# Shaping a minibinder against ribosomal protein uS9

The starting design is a 93-residue minibinder with three helices, set against bacterial small ribosomal subunit protein uS9.

Starting binder: EEEQEENLKFFKFLDEARDKMLAKAKELYEENGIEITKEDLEAINDYLDDVFDDLEMEDDYEEVIKKIDKARDELLKEAKEVVKEALEEKRNQ

Target: MDKITEKYIEAVGRRKTSVARVRLTPSPKTTFSINNKELESYFTTQELQTIAKQPFAEIPLKFKVSARISGGGIHSQAEALRHGVARALIGHKGELRKTLKKAGYLKRDSRAKERRKFGLKKARKAPKWSKR

In silico complex, binder last:
Amino acid sequence: MDKITEKYIEAVGRRKTSVARVRLTPSPKTTFSINNKELESYFTTQELQTIAKQPFAEIPLKFKVSARISGGGIHSQAEALRHGVARALIGHKGELRKTLKKAGYLKRDSRAKERRKFGLKKARKAPKWSKR
Amino acid sequence: EEEQEENLKFFKFLDEARDKMLAKAKELYEENGIEITKEDLEAINDYLDDVFDDLEMEDDYEEVIKKIDKARDELLKEAKEVVKEALEEKRNQ
């Protein structure tokens, strides 16, 4: 039997200019391989590792997580990964959508915020005033 | 399984719409000879992230299409104003 093909669910997560292509395969234990590195080797701070693991905190499922991430800074890459994992989890089991939506992991930016006004003109000006 | 496939198709649809809007905005700068800056791209991507985060939470497909159309029009209108001002600055130099 030479057929050792792992079935996976793939999704893309994005944050600013960061892109994370995520593949999930069910597994007895959740593990991460990010750009061919372990989680702790790629995301070296506890904060970044916590961001990557957040979608799994609300569900009883375990997966082998394989991701290719490019672009942006390291923090936005962790957020892109989180987004991609959340999308892939919903692709695996659609009923998780409500749970992950309520937890805020379908958002690229998890902060609660008012809708930002257009900033395109601001990008070409040097605004000195940060209201509050 | 059909629900699972529909969710992934929805996410792909959103990503494609976002990419098209980004491309149209960049094209507007380029067509007018205005160099798009890193700061311009950041502003466009921040706007798109806000819009598409809201859309990802929306269950009503007709409302999604309506919001995409509105967001596209608003983005391009703002970009046209930026390009117009940049062209006027070049002419006045």
């Amino acid at each position: 039997m030479d057929k050792i093909t792992e079935k996976y669910i793939e999704a893309v997560g994005r944050r600013k200019t960061s892109v994370a292509r995520v593949r999930l395969t069910p597994s007895p234990k959740t593990t991460f391989s990010i750009n061919n590195k372990e989680l702790e080797s790629y995301f070296t701070t506890q904060e970044l590792q916590t961001i990557a693991k957040q979608p799994f905190a609300e569900i009883p499922l375990k997966f082998k997580v394989s991701a290719r991430i490019s672009g942006g800074g390291i923090h936005s890459q962790a957020e892109a990964l989180r987004h991609g994992v959340a999308r892939a989890l919903i692709g695996h089991k659609g009923e998780l959508r409500k749970t992950l939506k309520k937890a805020g992991y379908l958002k690229r930016d998890s902060r609660a915020k008012e809708r930002r006004k257009f900033g395109l003109k601001k990008a070409r000006k040097a605004p000195k005033w940060s209201k509050r | 399984e059909e629900e699972q496939e529909e969710n992934l198709k929805f996410f792909k649809f959103l990503d494609e719409a976002r990419d098209k809007m980004l491309a149209k905005a960049k094209e507007l700068y380029e067509e007018n000879g205005i160099e798009i800056t890193k700061e311009d791209l950041e502003a466009i991507n921040d706007y798109l992230d806000d819009v598409f985060d809201d859309l990802e939470m929306e269950d009503d497909y007709e409302e999604v299409i309506k919001k995409i159309d509105k967001a596209r029009d608003e983005l391009l209108k703002e970009a046209k104003e930026v390009v117009k001002e940049a062209l006027e600055e070049k002419r006045n130099q």

Helix 1 lays binder Leu8 and Phe11 against the target helix bearing Arg87, Ile90 and Gly91. Helix 2 presents acidic side chains to the target's arginines and lysines, and joins helix 3 in holding a target loop that carries Phe118 and Leu120. Every structure and binding effect here comes from computation, with none measured in a laboratory.

Each round is compared with the parent sequence, the best design up to that point. A swap is carried forward only if the design ranks better.

## The rim of the interface

Does a hydroxyl matter at the rim? F10Y adds one to binder Phe10, which only grazes target Arg97 from helix 1. The swap is predicted to be tolerated, and the parent sequence stays. Tyr10 grazes the same arginine, so the hydroxyl probably has little to work with. Elsewhere, binder Asp46 gains a salt bridge to target Arg116.

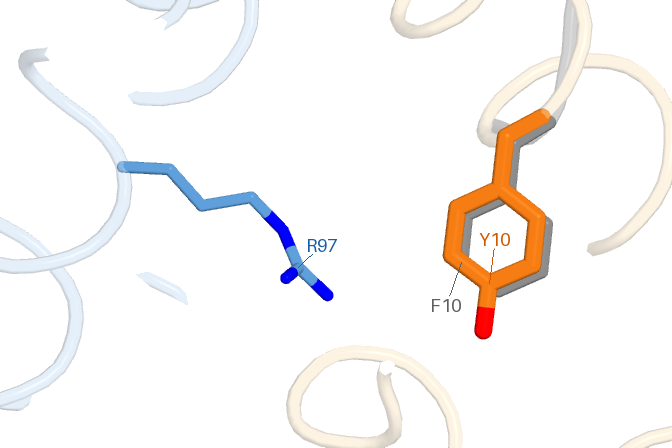
F10Y beside target Arg97, with the old side chain in gray, the new one in orange and the target in blue. Each close-up shows one of several predicted models, with close polar atoms joined by dashes; the text goes by what most predictions agree on, which may be fewer bonds.

What happens when a small hydrophobic residue turns polar? V82Q replaces binder Val82 in helix 3, which rests against target Leu120, Lys121 and Arg124. The ranking hardly moves. Gln82 keeps only Arg124, now with a hydrogen bond, while binder Ala43 and Ile44 leave target Leu120 and binder Glu35 loses its backbone bond to Arg124. The new bond may offset these losses.

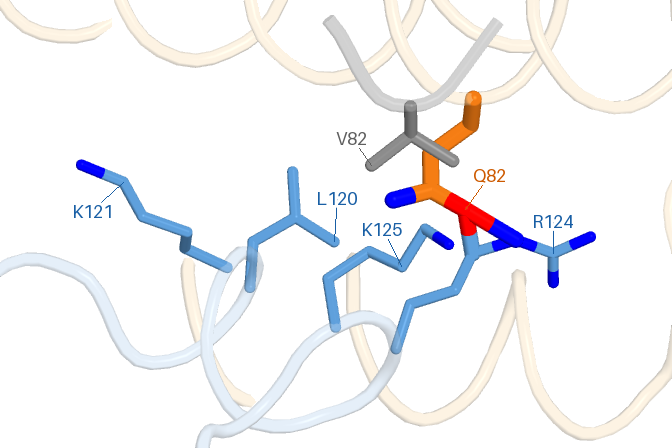
V82Q among target Leu120, Lys121, Arg124 and Lys125.

How would a large ring fare nearby? Binder Ile34, in a loop, just brushes target Arg124, and I34W gives it a tryptophan. The prediction is neutral. Trp34 lies against the arginine, but the backbone bond from binder Glu35 to that residue disappears, so one contact may simply replace another.

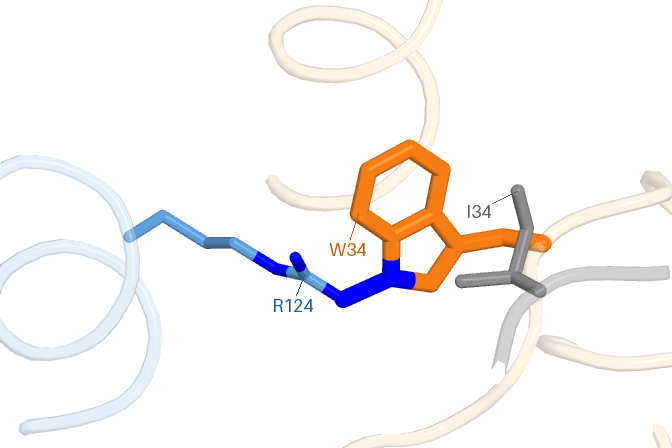
I34W next to target Arg124.

Does the length of an amide matter at the start of helix 1? Q4N shortens binder Gln4, which touches target Gly91, His92 and Lys93 and hydrogen-bonds to the His92 backbone. This round ranks level with the parent sequence. Asn4 still touches Gly91 and bonds to the target backbone at His92 and Gly94, apparently an even exchange of packing for hydrogen bonding.

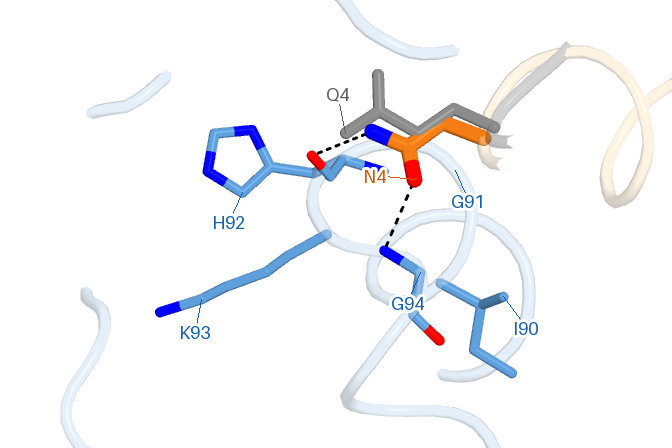
Q4N beside the target stretch from Ile90 to Gly94.

Against so basic a target, what is one negative charge worth? E58Q neutralizes binder Glu58, a loop residue in only glancing contact with target Arg97. Neither gain nor loss is predicted. Gln58 remains just as peripheral, presumably costing little because the acid has no salt bridge to give up.

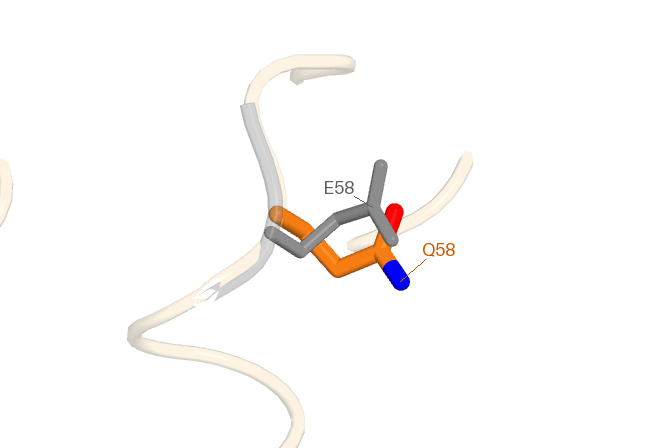
E58Q, with no target residue near enough to be drawn.

## The faces of the three helices

What does a charge do where helix meets helix? Binder Leu8 sits against target Gly91, and L8K makes it a lysine. The design ranks worse, and no reliable pose emerges from which to read new contacts. Glycine leaves a shallow patch of backbone that leucine can cover, and a side chain whose tip prefers water plausibly suits it less well.

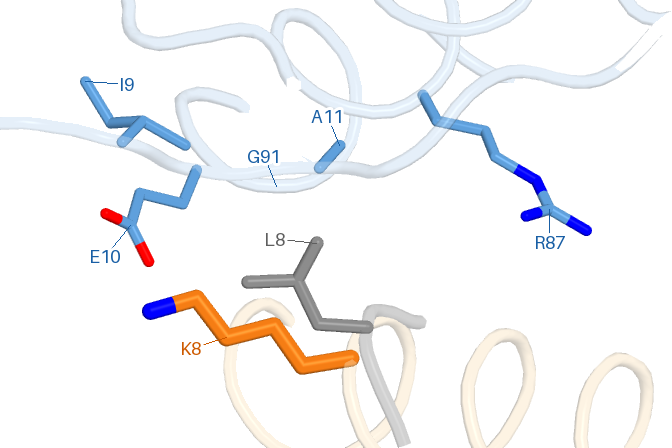
L8K with target Ile9, Glu10, Ala11, Arg87 and Gly91.

Suppose the charge stays and only the reach changes: what then? D54E lengthens binder Asp54 in helix 2, which forms a salt bridge with target Arg115. The longer acid is predicted to be tolerated. Glu54 makes the same bridge, probably because a flexible arginine can meet either length.

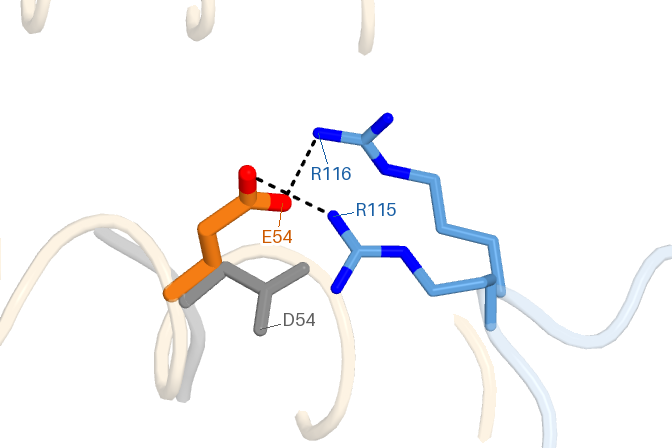
D54E near target Arg115 and Arg116.

And if a well-connected acid loses its charge? Binder Asp49 forms salt bridges with target Arg15 and Arg108 and bonds to the backbone of target Lys16, and D49Q turns it into an amide. The design ranks about the same. Gln49 merely leans on Arg15, and binder Asp53 also loses its bridge to Arg108. Binder Arg18 no longer sits near the like charge of Arg108, which may compensate, but the contacts do not fully explain the result.

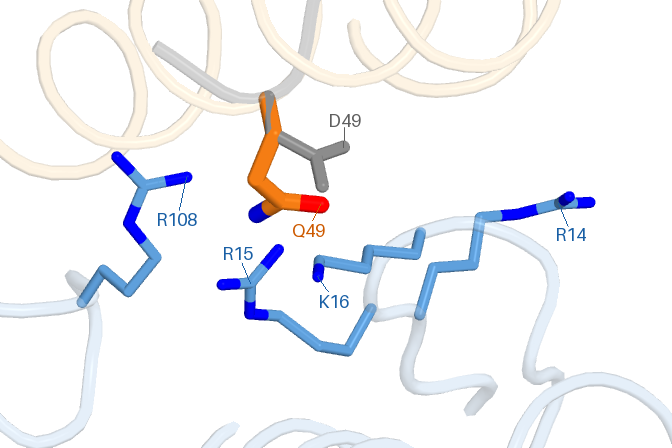
D49Q among target Arg14, Arg15, Lys16 and Arg108.

How much does one carbon count in helix 3? L75V shortens binder Leu75, which lies against target Leu120. The predicted loss is large, and the complex has no dependable pose. Valine reaches less far and, being branched next to the backbone, is less comfortable in a helix. Either could unsettle the surface that holds the target loop.

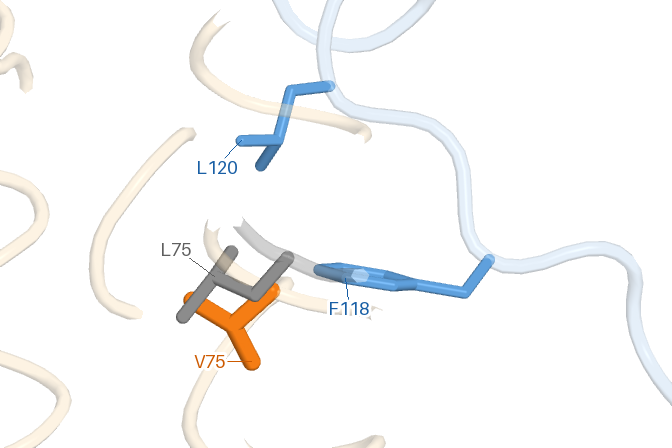
L75V with target Phe118 and Leu120.

## Along helix 1

What would an aromatic ring do in place of a small amide? N7Y changes binder Asn7, whose contact is with target Ile90. The swap is predicted to be advantageous and enters the parent sequence. Tyr7 keeps Ile90 and extends over target Gly94 and Arg97. A flat ring can cover both the backbone exposed by glycine and the long arm of arginine, and this broader packing is the likely benefit.

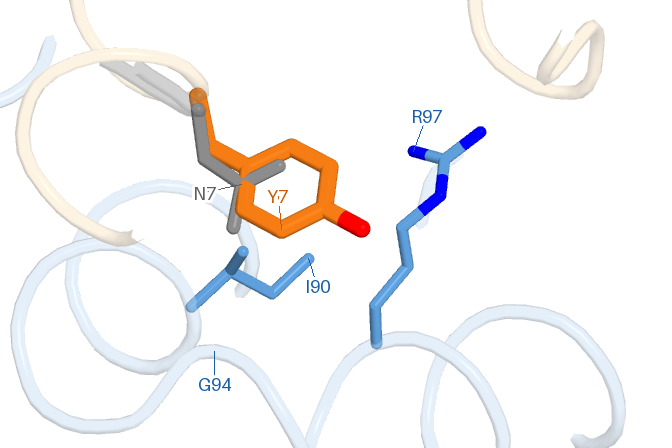
N7Y beside target Ile90, Gly94 and Arg97.

With Tyr7 in place, how does its neighbor respond to an uncharged polar residue? L8Q replaces binder Leu8, still resting on target Gly91. The result is a predicted loss, so leucine stays. Gln8 bonds to the backbone of target Glu10 but no longer covers Gly91. Since lysine and glutamine both rank worse, lost hydrophobic packing is a likelier explanation than positive charge alone.

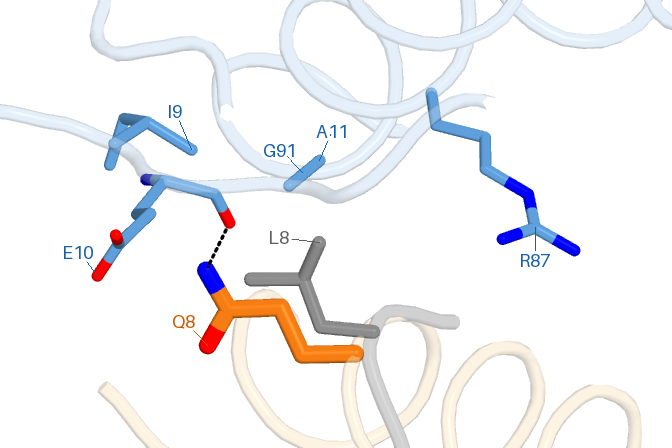
L8Q with target Ile9, Glu10, Ala11, Arg87 and Gly91.

What if an acid keeps its shape and gives up its charge? Binder Asp19 forms a salt bridge with target Arg14, and D19N substitutes the matching amide. This is predicted to be severely damaging. No trustworthy pose remains to inspect, but the similar size of the two side chains suggests that the charge helps hold helix 1 in position.

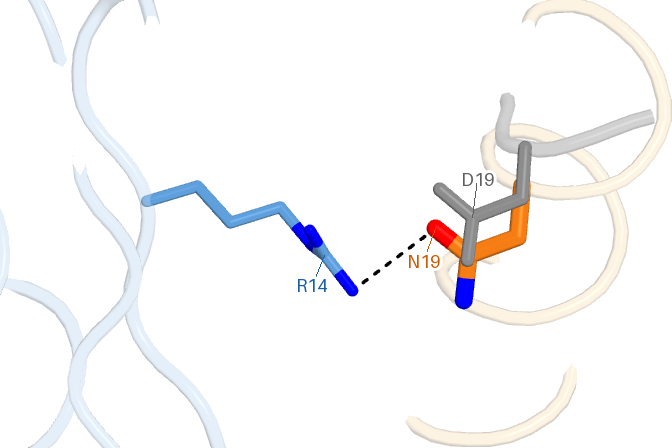
D19N next to target Arg14.

## The target's loops and their surroundings

What comes of changing two distant sites together? Q4G strips the side chain from binder Gln4, which now touches target Gly91 and Lys93. E78V replaces binder Glu78, which lies against target Phe118 and Leu120. The pair ranks better, and both swaps join the parent sequence.

Gly4 only skims target Ile90 and Gly91. Val78 keeps Phe118 and Leu120 and adds target Lys121, while binder Leu75 gains contact with Phe118. A nonpolar side chain plausibly suits this patch better than a carboxylate, but neither swap is tested alone, so the credit cannot be divided. Meanwhile, binder Asp49 loses its links to target Arg15 and Lys16.

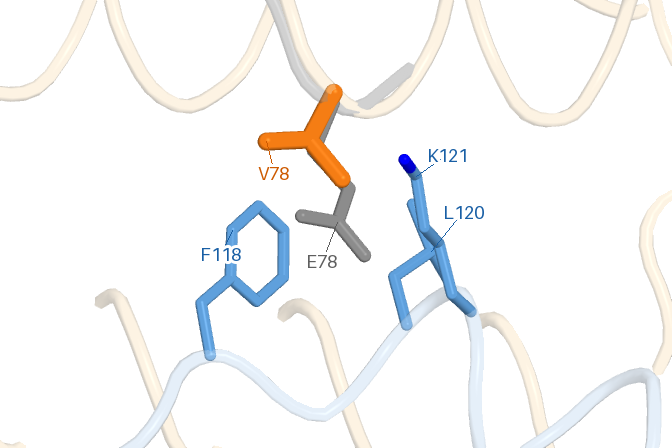
E78V among target Phe118, Leu120 and Lys121.

In this new setting, does length matter at binder position 49? D49E extends Asp49, which now sits against the like-charged target Asp109. The round brings a predicted gain, and Glu49 is carried forward. It forms salt bridges with target Arg15 and Arg116, bonds to the Lys16 backbone and touches Arg108, although Asp109 remains close. Glutamine has similar reach yet is neutral in the earlier background, so the benefit may require length and charge together.

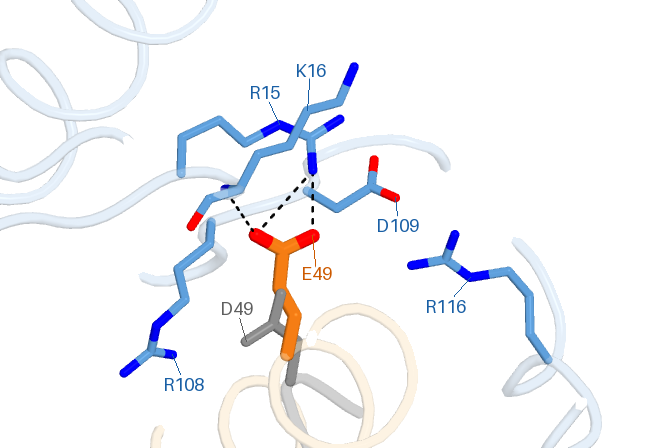
D49E with target Arg15, Lys16, Arg108, Asp109 and Arg116.

How does the interface take two tryptophans? F11W enlarges binder Phe11, which rests on target Arg87 and Ile90, while E49W replaces binder Glu49, the partner of target Arg15, Lys16, Arg108 and Arg116. The design ranks far worse, and neither swap is kept.

Trp11 retains its partners and adds target Leu106. Trp49 lies against target Arg14 and Arg15 without the glutamate's polar bonds, and binder Asp59 loses its bridge to target Lys101. Lost charge pairing may be responsible, or added bulk may shift the fit. This round cannot separate the two swaps.

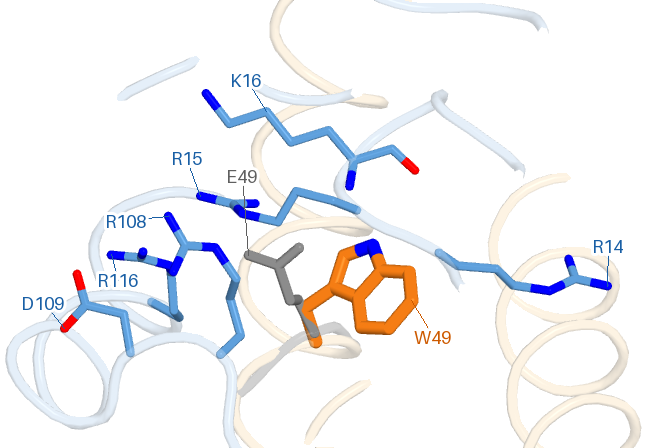
E49W with target Arg14, Arg15, Lys16, Arg108, Asp109 and Arg116.

What does a small hydroxyl do near the end of helix 2? E56S replaces binder Glu56, which bridges target Arg87 and Arg108, hydrogen-bonds to His83, touches Leu106 and bonds through its backbone to Arg97. A large predicted loss follows, and the parent sequence stands. Ser56 only brushes Arg97, and neighboring binder Met57 loses target Lys101 and Lys107. Short and uncharged, serine probably cannot tie this end of the helix to the target.

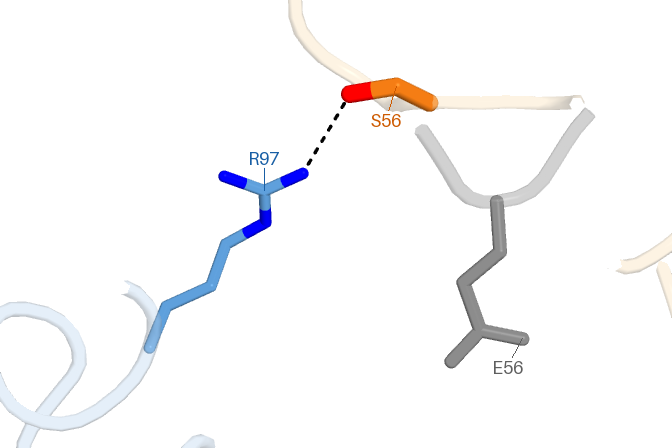
E56S near target Arg97, with the old binder overlaid on the new pose.

## The interface as a whole

The best design overall carries Q4G, N7Y, D49E and E78V. It ranks far better than the start, and its interface is predicted with confidence.

Final binder: EEEGEEYLKFFKFLDEARDKMLAKAKELYEENGIEITKEDLEAINDYLEDVFDDLEMEDDYEEVIKKIDKARDELLKVAKEVVKEALEEKRNQ

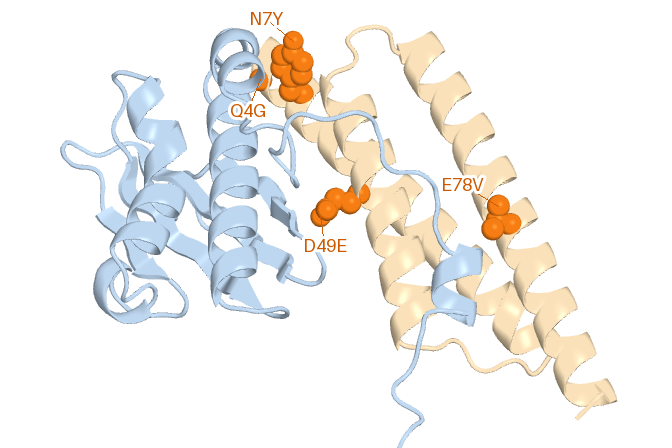
The final complex, with the target in pale blue, the binder in pale orange and the side chains that differ from the start as orange spheres.

So what does uS9 want from a binder? The predictions favor two regions of hydrophobic packing with well-placed acids between them. On the target helix around Ile90 and Gly91, they favor an aromatic ring at binder position 7 and leucine at 8, with Phe11 alongside. At target Phe118 and Leu120, they favor the full reach of binder Leu75. Binder Val78 fits there too, though its benefit is seen only together with Gly4.

Among the binder's acids, the predictions favor glutamates at 49 and 56, each long enough to reach into a group of target arginines. They also favor keeping Asp19, although its bridge to target Arg14 is absent from the final modelled contacts. Binder positions 10, 34, 54, 58 and 82 tolerate the swaps tried, with no predicted gain. The changes to avoid are a polar or charged residue at 8, a shorter branched one at 75, a neutral amide at 19, serine at 56, and tryptophans at 11 and 49 together.